The target is a GyrI-like small molecule binding domain-containing protein from Bacillaceae.

Target sequence: MKNKVQKKVTLTLEYFKNKVSKDKTVFSGGVVEPEISGLMIDVREGMHFDLESEQLVRNGKHELHIYGGRKDMMEFGKYLIALANYETEDPNYHDHFDNIKNFDGEDSVDIVIYQPKR

Starting binder: MRIKNVIARFPAPNMEIVADAETKEVSISGSDEFVSEKVKRRDLGDSSLLRVRLRDKETGRRFYLEARVDDGRITFDANDSAFKLVELEAEEE

The two are predicted to dock like this:
């Protein structure tokens, strides 16, 4: 069966080094944030065509329409892989990406991403 | 209710962060290792949120502190569990 084409990509995952403060407190390094200033997200109501009424009706869900340049997509994808591979003892580790714009350039969503639990 | 002020502490090195929700100013005492970069405030109905982004000057690592009041219930969360809420001041609208 030959209905798939494979492509290999090499990524260098980036983390900050842990830091020991002046009073010996250890600060977690964390994942280096991606450069995703061009990433945009529209949030839209989900719709489906209802055969009985012959109308588009709400399906009770939302759709995220995500657009960006190739660099934005690569940076965000690299970040997600880095987060998935990040090792820390802190159960609260997470990141915020606030004020992601919609396609009209207005604030649309905040993204909060938590690392996987084991 | 609406958040007016949040005081948080990182117990070692005994750093204290005071965030003013109205002015969006953050003062940090007890340490010069961090700066405040951004303050976000959102008030909606019976909910109020204050989020602060700090950055380690040396490494560039980000820290997030979030204080929330929902229907009189207070929650505090941070992306490093060493941060603790000291005080949250809120007022009724």
């Amino acid at each position: 069966m030959k209905n798939k084409v494979q492509k290999k990509v090499t990524l260098t995952l980036e983390y900050f080094k842990n830091k020991v403060s002046k009073d010996k407190t250890v600060f977690s390094g964390g994942v280096v944030e991606p450069e995703i200033s061009g990433l945009m997200i529209d949030v839209r109501e989900g719709m489906h065509f209802d055969l009985e009424s012959e109308q588009l009706v709400r399906n009770g869900k939302h759709e995220l329409h995500i657009y960006g340049g190739r660099k934005d997509m690569m940076e965000f994808g690299k970040y997600l892989i880095a987060l998935a591979n990040y090792e820390t003892e802190d159960p609260n580790y997470h990141d915020h990406f606030d004020n992601i714009k919609n396609f009209d350039g207005e604030d649309s969503v905040d993204i909060v991403i938590y690392q996987p639990k084991r | 209710m609406r958040i007016k002020n949040v005081i948080a502490r990182f117990p070692a090195p005994n750093m204290e962060i005071v965030a003013d929700a109205e002015t969006k100013e953050v003062s940090i005492s007890g340490s010069d290792e961090f700066v405040s970069e951004k303050v976000k405030r959102r008030d909606l109905g019976d909910s109020s949120l204050l989020r602060v982004r700090l950055r380690d000057k040396e490494t560039g690592r980000r820290f997030y502190l979030e204080a929330r009041v929902d229907d009189g219930r207070i929650t505090f969360d941070a992306n490093d569990s060493a941060f603790k809420l000291v005080e949250l001041e809120a007022e009724e609208e």

All structures here are computed models of the binder with its target, and every binding outcome is a prediction drawn from them, not a measurement.

We begin with Pro13His+Asn14Ser+Arg51Ile, which leaves predicted affinity about the same. Binder His13 hydrogen-bonds to target Asp23 and Thr25, where proline only rested against Asp23. Position 14 makes no lasting contact either way. Ile51 gives up the arginine's hold on target His96, Asp98 and Asp110. Gains and losses may cancel, and the starting binder remains our reference.

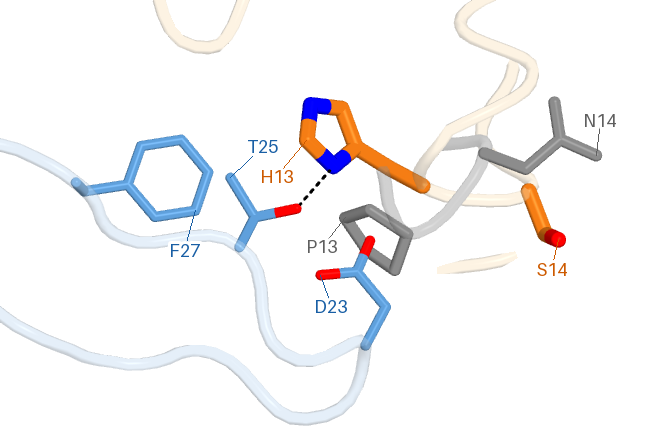
Pro13His and Asn14Ser near target Asp23, Thr25 and Phe27, with old side chains gray, new ones orange and target residues blue. These views use one predicted model apiece and draw its polar contacts as dashes; the text counts only contacts that most of the models share.

With Arg62Phe, predicted affinity decreases sharply, and the model finds no reliable placement for the binder. The arginine, on a binder strand, formed salt bridges with target Glu33 and Asp95. This acidic patch probably wants a positive charge, which an aromatic ring cannot supply.

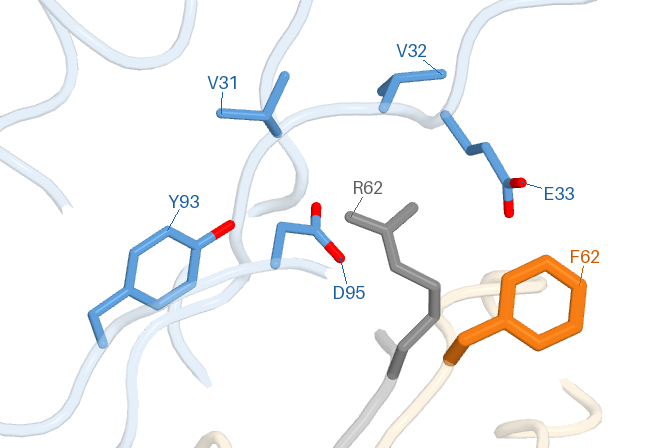
Arg62Phe with target Glu33, Tyr93 and Asp95.

Asp32Glu makes little difference to predicted affinity. The longer side chain loses this binder loop's salt bridge to target Lys22, so that ion pair appears dispensable.

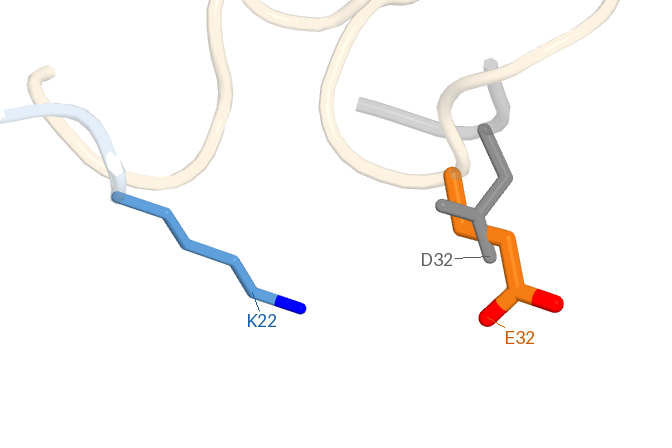
Asp32Glu beside target Lys22.

Next is Phe63Ile, and predicted affinity holds steady. The strand's phenylalanine lay against target Phe27, while isoleucine makes no lasting contact. Binder Phe10 and Phe34 also touch that ring and may cover it well enough.

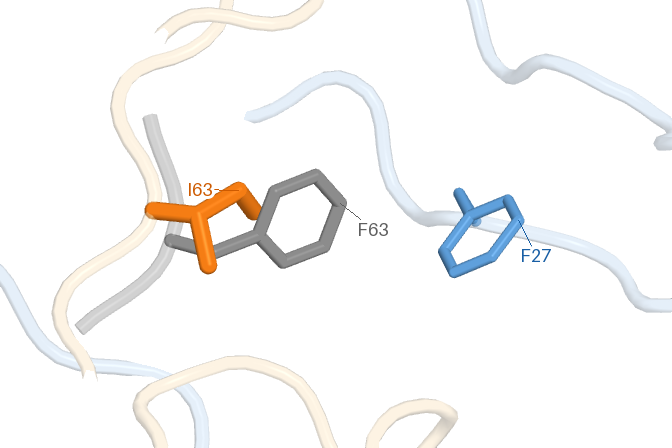
Phe63Ile beside target Phe27.

For Phe34Val+Arg61His+Asp80Phe, predicted affinity decreases greatly, with no trustworthy complex to inspect. In the reference, binder Phe34 meets target Phe27, and Arg61 lies across target Phe16, Gly29 and Tyr93 while hydrogen-bonding to the Ser28 backbone. Shortening both may cost more than is gained by removing Asp80 from beside the like charge of target Asp90, but we cannot separate the three changes.

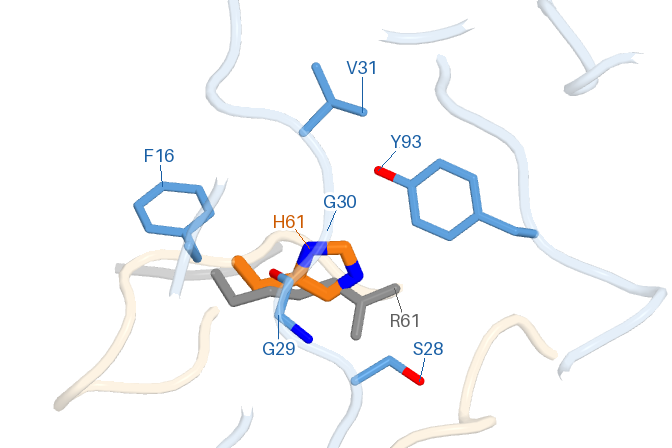
Arg61His, overlaid on the reference pose, with target Phe16, Ser28, Gly29 and Tyr93.

Ala90Val brings a large increase in predicted affinity. Neither residue, on the binder's last strand, makes steady contact with the target. Elsewhere, binder Pro13, Asn14 and Glu33 gain contacts with target Phe27, Asp23 and Ser21, respectively, while Phe10 leaves target Phe27 and Arg51 loses target Asp110. Valine suits strands and may steady the fold, though the contacts do not explain the gain. This mutant becomes the reference.

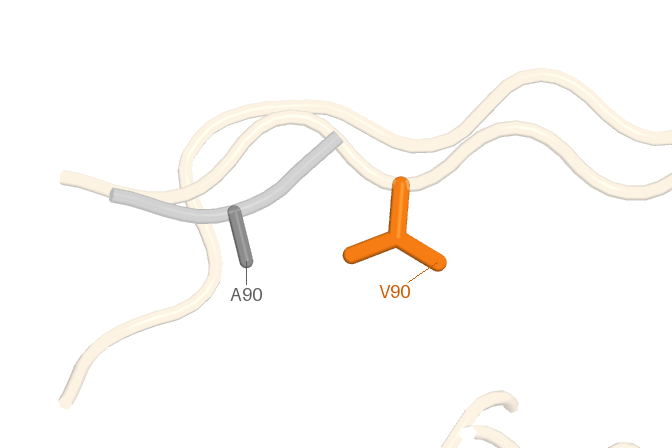
Ala90Val in an overlay of the two binders, with no target residue near enough to draw.

With Asn79Ser, predicted affinity decreases. The serine in this binder loop still touches target His94 but lacks the asparagine's hydrogen bond to its backbone. The recently gained contacts of binder Pro13 and Asn14 also disappear, so the cost may not be purely local.

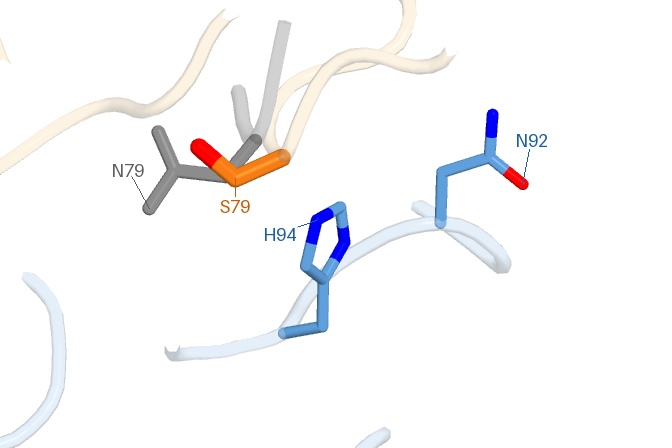
Asn79Ser with target Asn92 and His94.

Asp32Trp causes a steep decrease in predicted affinity, and the binder no longer docks convincingly. Glutamate lost the salt bridge to target Lys22 harmlessly, so the likelier problem is tryptophan's bulk or hydrophobicity at this polar edge.

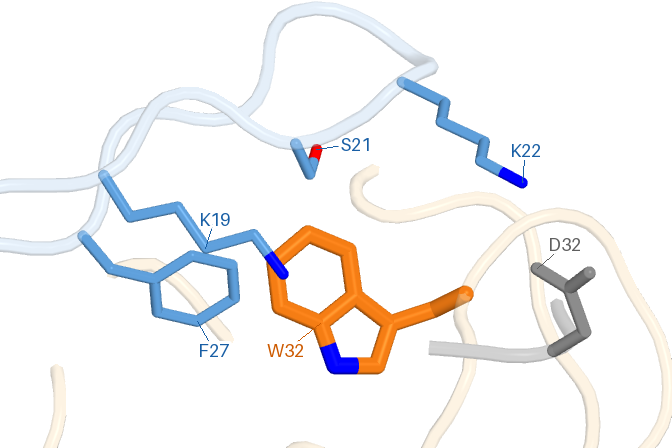
Asp32Trp, overlaid on the reference pose, with target Lys19, Ser21, Lys22 and Phe27.

Predicted affinity decreases for Tyr64Glu. The strand's tyrosine lay against target His96 and hydrogen-bonded to its backbone. Glutamate keeps some contact but loses the bond and brings a negative charge close to target Asp98, which plausibly repels it.

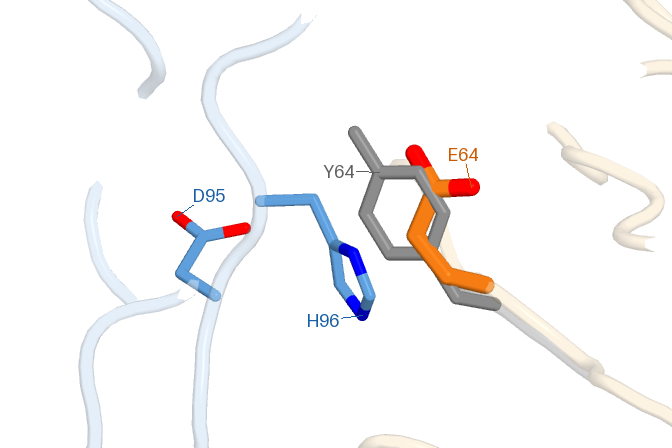
Tyr64Glu with target Asp95 and His96.

Now take Pro11Ala+Thr59Ile+Asn79Ser, for which predicted affinity increases. Binder position 11 only grazes target Asp23, before and after. Ile59 lies against target Lys19 as threonine did, offering more nonpolar surface to the lysine's hydrocarbon stem. Ser79 now pairs backbone to backbone with target His94. Binder Lys40 and Arg51 gain salt bridges to target Asp107 and Asp110, respectively, although Arg62 loses target Glu33. Since Asn79Ser alone was unfavorable, context evidently matters, and no single change can take the credit. All three carry forward into the new reference.

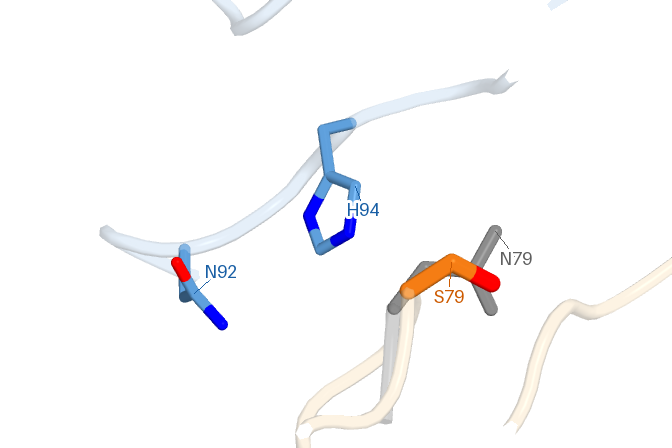
Asn79Ser, one of this mutant's three changes, with target Asn92 and His94.

Under Pro13Val+Asn14Tyr+Ala78Asp, predicted affinity decreases markedly. Binder Val13 keeps target Phe27, loses Thr25, and takes over the backbone hydrogen bond to Asp23 that position 14 gives up. Binder Asp78 loses alanine's backbone bond to target Asn92, and neighboring Ser79 unpairs from target His94. Loosening this backbone pairing may contribute, but no change is isolated.

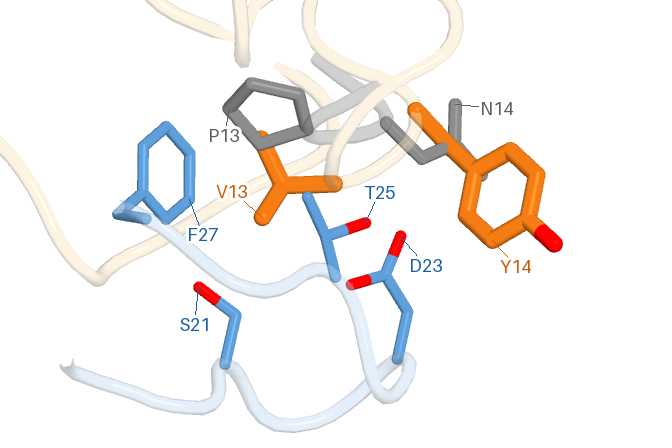
Pro13Val and Asn14Tyr with target Ser21, Asp23, Thr25 and Phe27.

Ser79Thr leaves predicted affinity essentially unchanged. Threonine still rests on target His94, yet the backbone bond to it is gone, as is the one from binder Ala78 to target Asn92. So losing these two bonds need not be costly in itself.

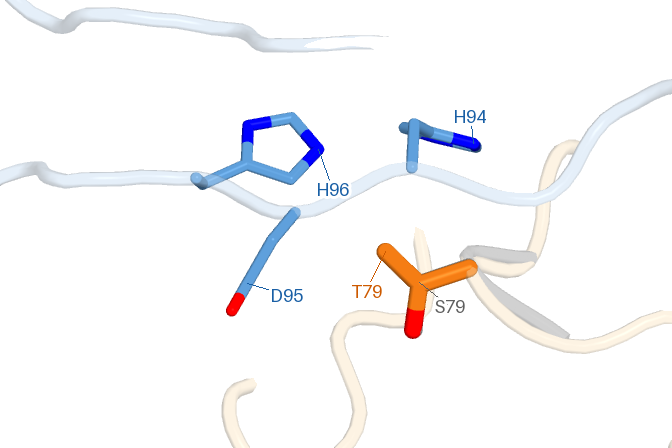
Ser79Thr with target His94, Asp95 and His96.

Predicted affinity also stays level with Asp32Glu+Glu33Asp+Tyr64Phe. Binder Glu32 again lets go of target Lys22. The shortened Asp33 only brushes target Lys19 and Ser21, where glutamate had a salt bridge to Lys19 and a hydrogen bond to the Lys22 backbone. Binder Phe64 lies on target His96 and Asp98 without tyrosine's hydrogen bond. The retained charges and ring seem to be enough in this combination.

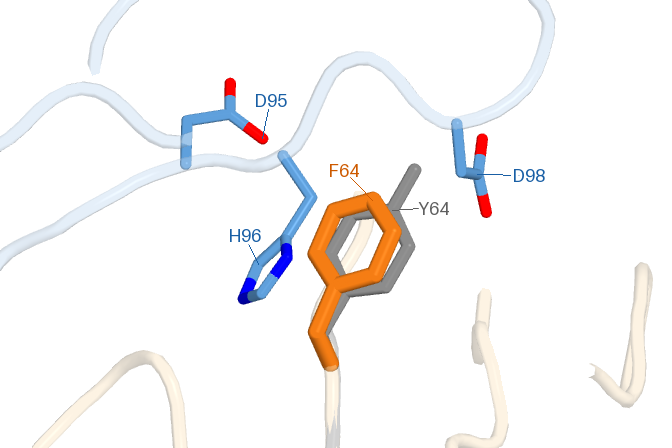
Tyr64Phe with target Asp95, His96 and Asp98.

Arg55His+Asp77Thr+Ser81Lys gives a large decrease in predicted affinity. Binder His55 loses the salt bridge to target Glu33, and Thr77 loses hydrogen bonds to target Asn92 and His94. Binder Lys81 keeps a backbone bond to target Asp90 but drops serine's other hydrogen bond and forms no salt bridge. The backbone bonds of binder Ala78 and Ser79 go too. The accumulated polar losses probably matter, though we cannot rank them.

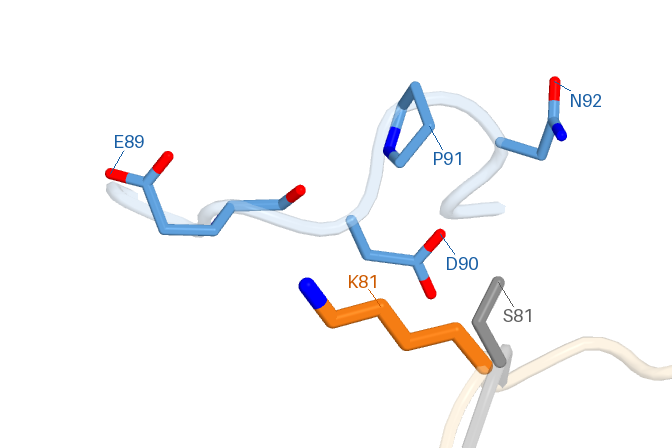
Ser81Lys with target Glu89, Asp90, Pro91 and Asn92.

For Asp32Trp+Phe34Leu+Arg62Pro, predicted affinity decreases drastically, and no dependable complex emerges. Binder Trp32 was already damaging alone. Proline removes Arg62's salt bridge to target Asp95 and its hydrogen bond to the His96 backbone, and generally fits poorly in a strand. We therefore learn little about leucine as a partner for target Phe27.

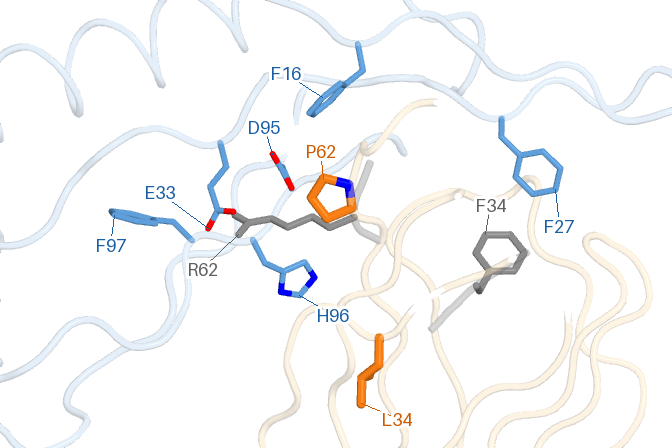
Arg62Pro and Phe34Leu with target Phe27, Glu33, Asp95 and His96.

When the binder carries Glu33Leu, predicted affinity decreases. Leucine touches target Ser21 but makes neither the salt bridge to Lys19 nor the bond to the Lys22 backbone. Aspartate was tolerated despite weak contacts, which suggests that a negative charge near these lysines matters more than exact geometry.

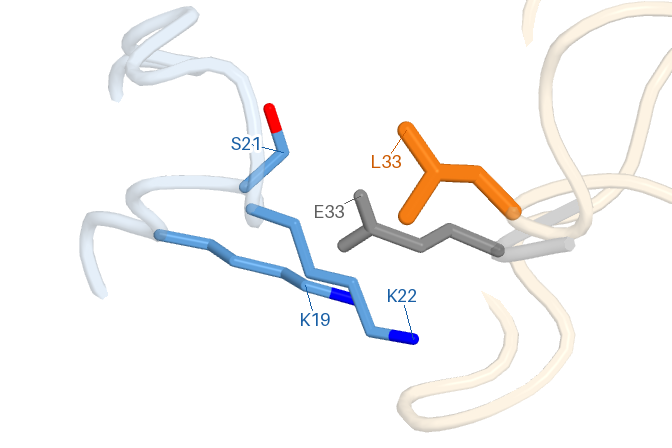
Glu33Leu with target Lys19, Ser21 and Lys22.

Ala12Ile produces a strong decrease in predicted affinity. Both residues, on the binder's first strand, sit against target Thr25. With isoleucine, however, binder Asn14, Glu58 and Ser79 lose contacts with target Asp23, Lys19 and His94, respectively. The branched side chain may be too large for this spot and shift the whole binder.

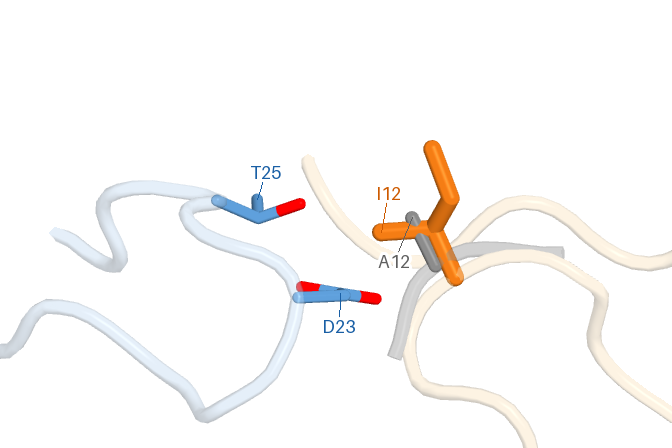
Ala12Ile with target Asp23 and Thr25.

With Glu66Arg, predicted affinity decreases. The strand's glutamate hardly reached target His96, whereas arginine lies against it and hydrogen-bonds to target Tyr114. But binder Arg51 stops packing on His96, and binder Arg62 trades target Asp95 and His96 for Glu33 and Asp98. The added arginine seems to disturb those already in place.

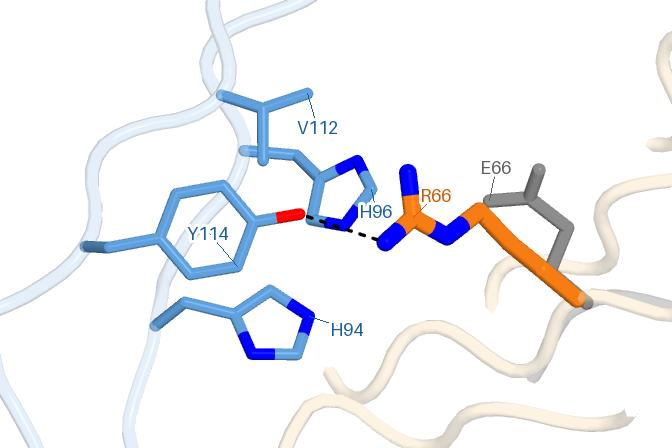
Glu66Arg with target His94, His96, Val112 and Tyr114.

The best design is therefore the reference carrying Pro11Ala+Thr59Ile+Asn79Ser+Ala90Val. Its modeled interface is confident, and its predicted affinity is far above that of the starting binder.

Final binder: MRIKNVIARFAAPNMEIVADAETKEVSISGSDEFVSEKVKRRDLGDSSLLRVRLRDKEIGRRFYLEARVDDGRITFDASDSAFKLVELEVEEE

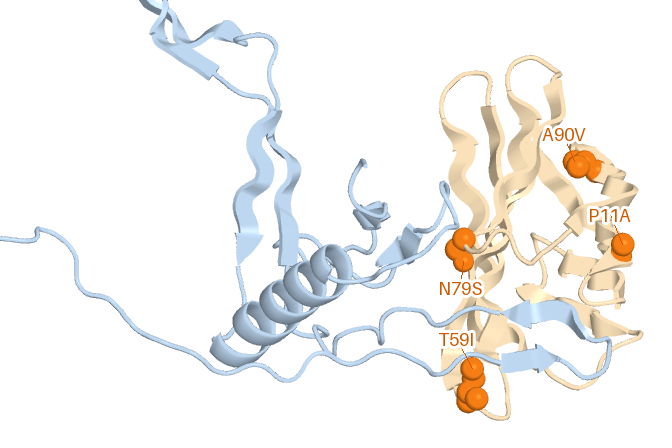
The final complex, with the target pale blue, the binder pale orange and the side chains that differ from the start as orange spheres.

So what does this target want? The predictions favor matching its charges region by region. Binder Arg62 faces target Asp95, with Lys40, Arg42, Arg51, Arg53 and Arg55 serving the other acidic residues, while an acid at binder position 33 suits the lysine side. The models also favor a small residue at binder position 12, against target Thr25, and an uncharged aromatic ring at 64, against target His96.

Binder Phe34, Arg61 and the polar stretch from 77 to 81 look worth preserving, though most of that evidence comes from combined changes. Valine at 90 is favored despite lying outside the interface, and Ser79 is favored only in company with Ala11 and Ile59.

The predictions argue against bulk at binder positions 12 and 32, leucine at 33, replacing Arg62 with a nonpolar residue, an acid at 64 and another arginine at 66. A new contact can come at the expense of those around it.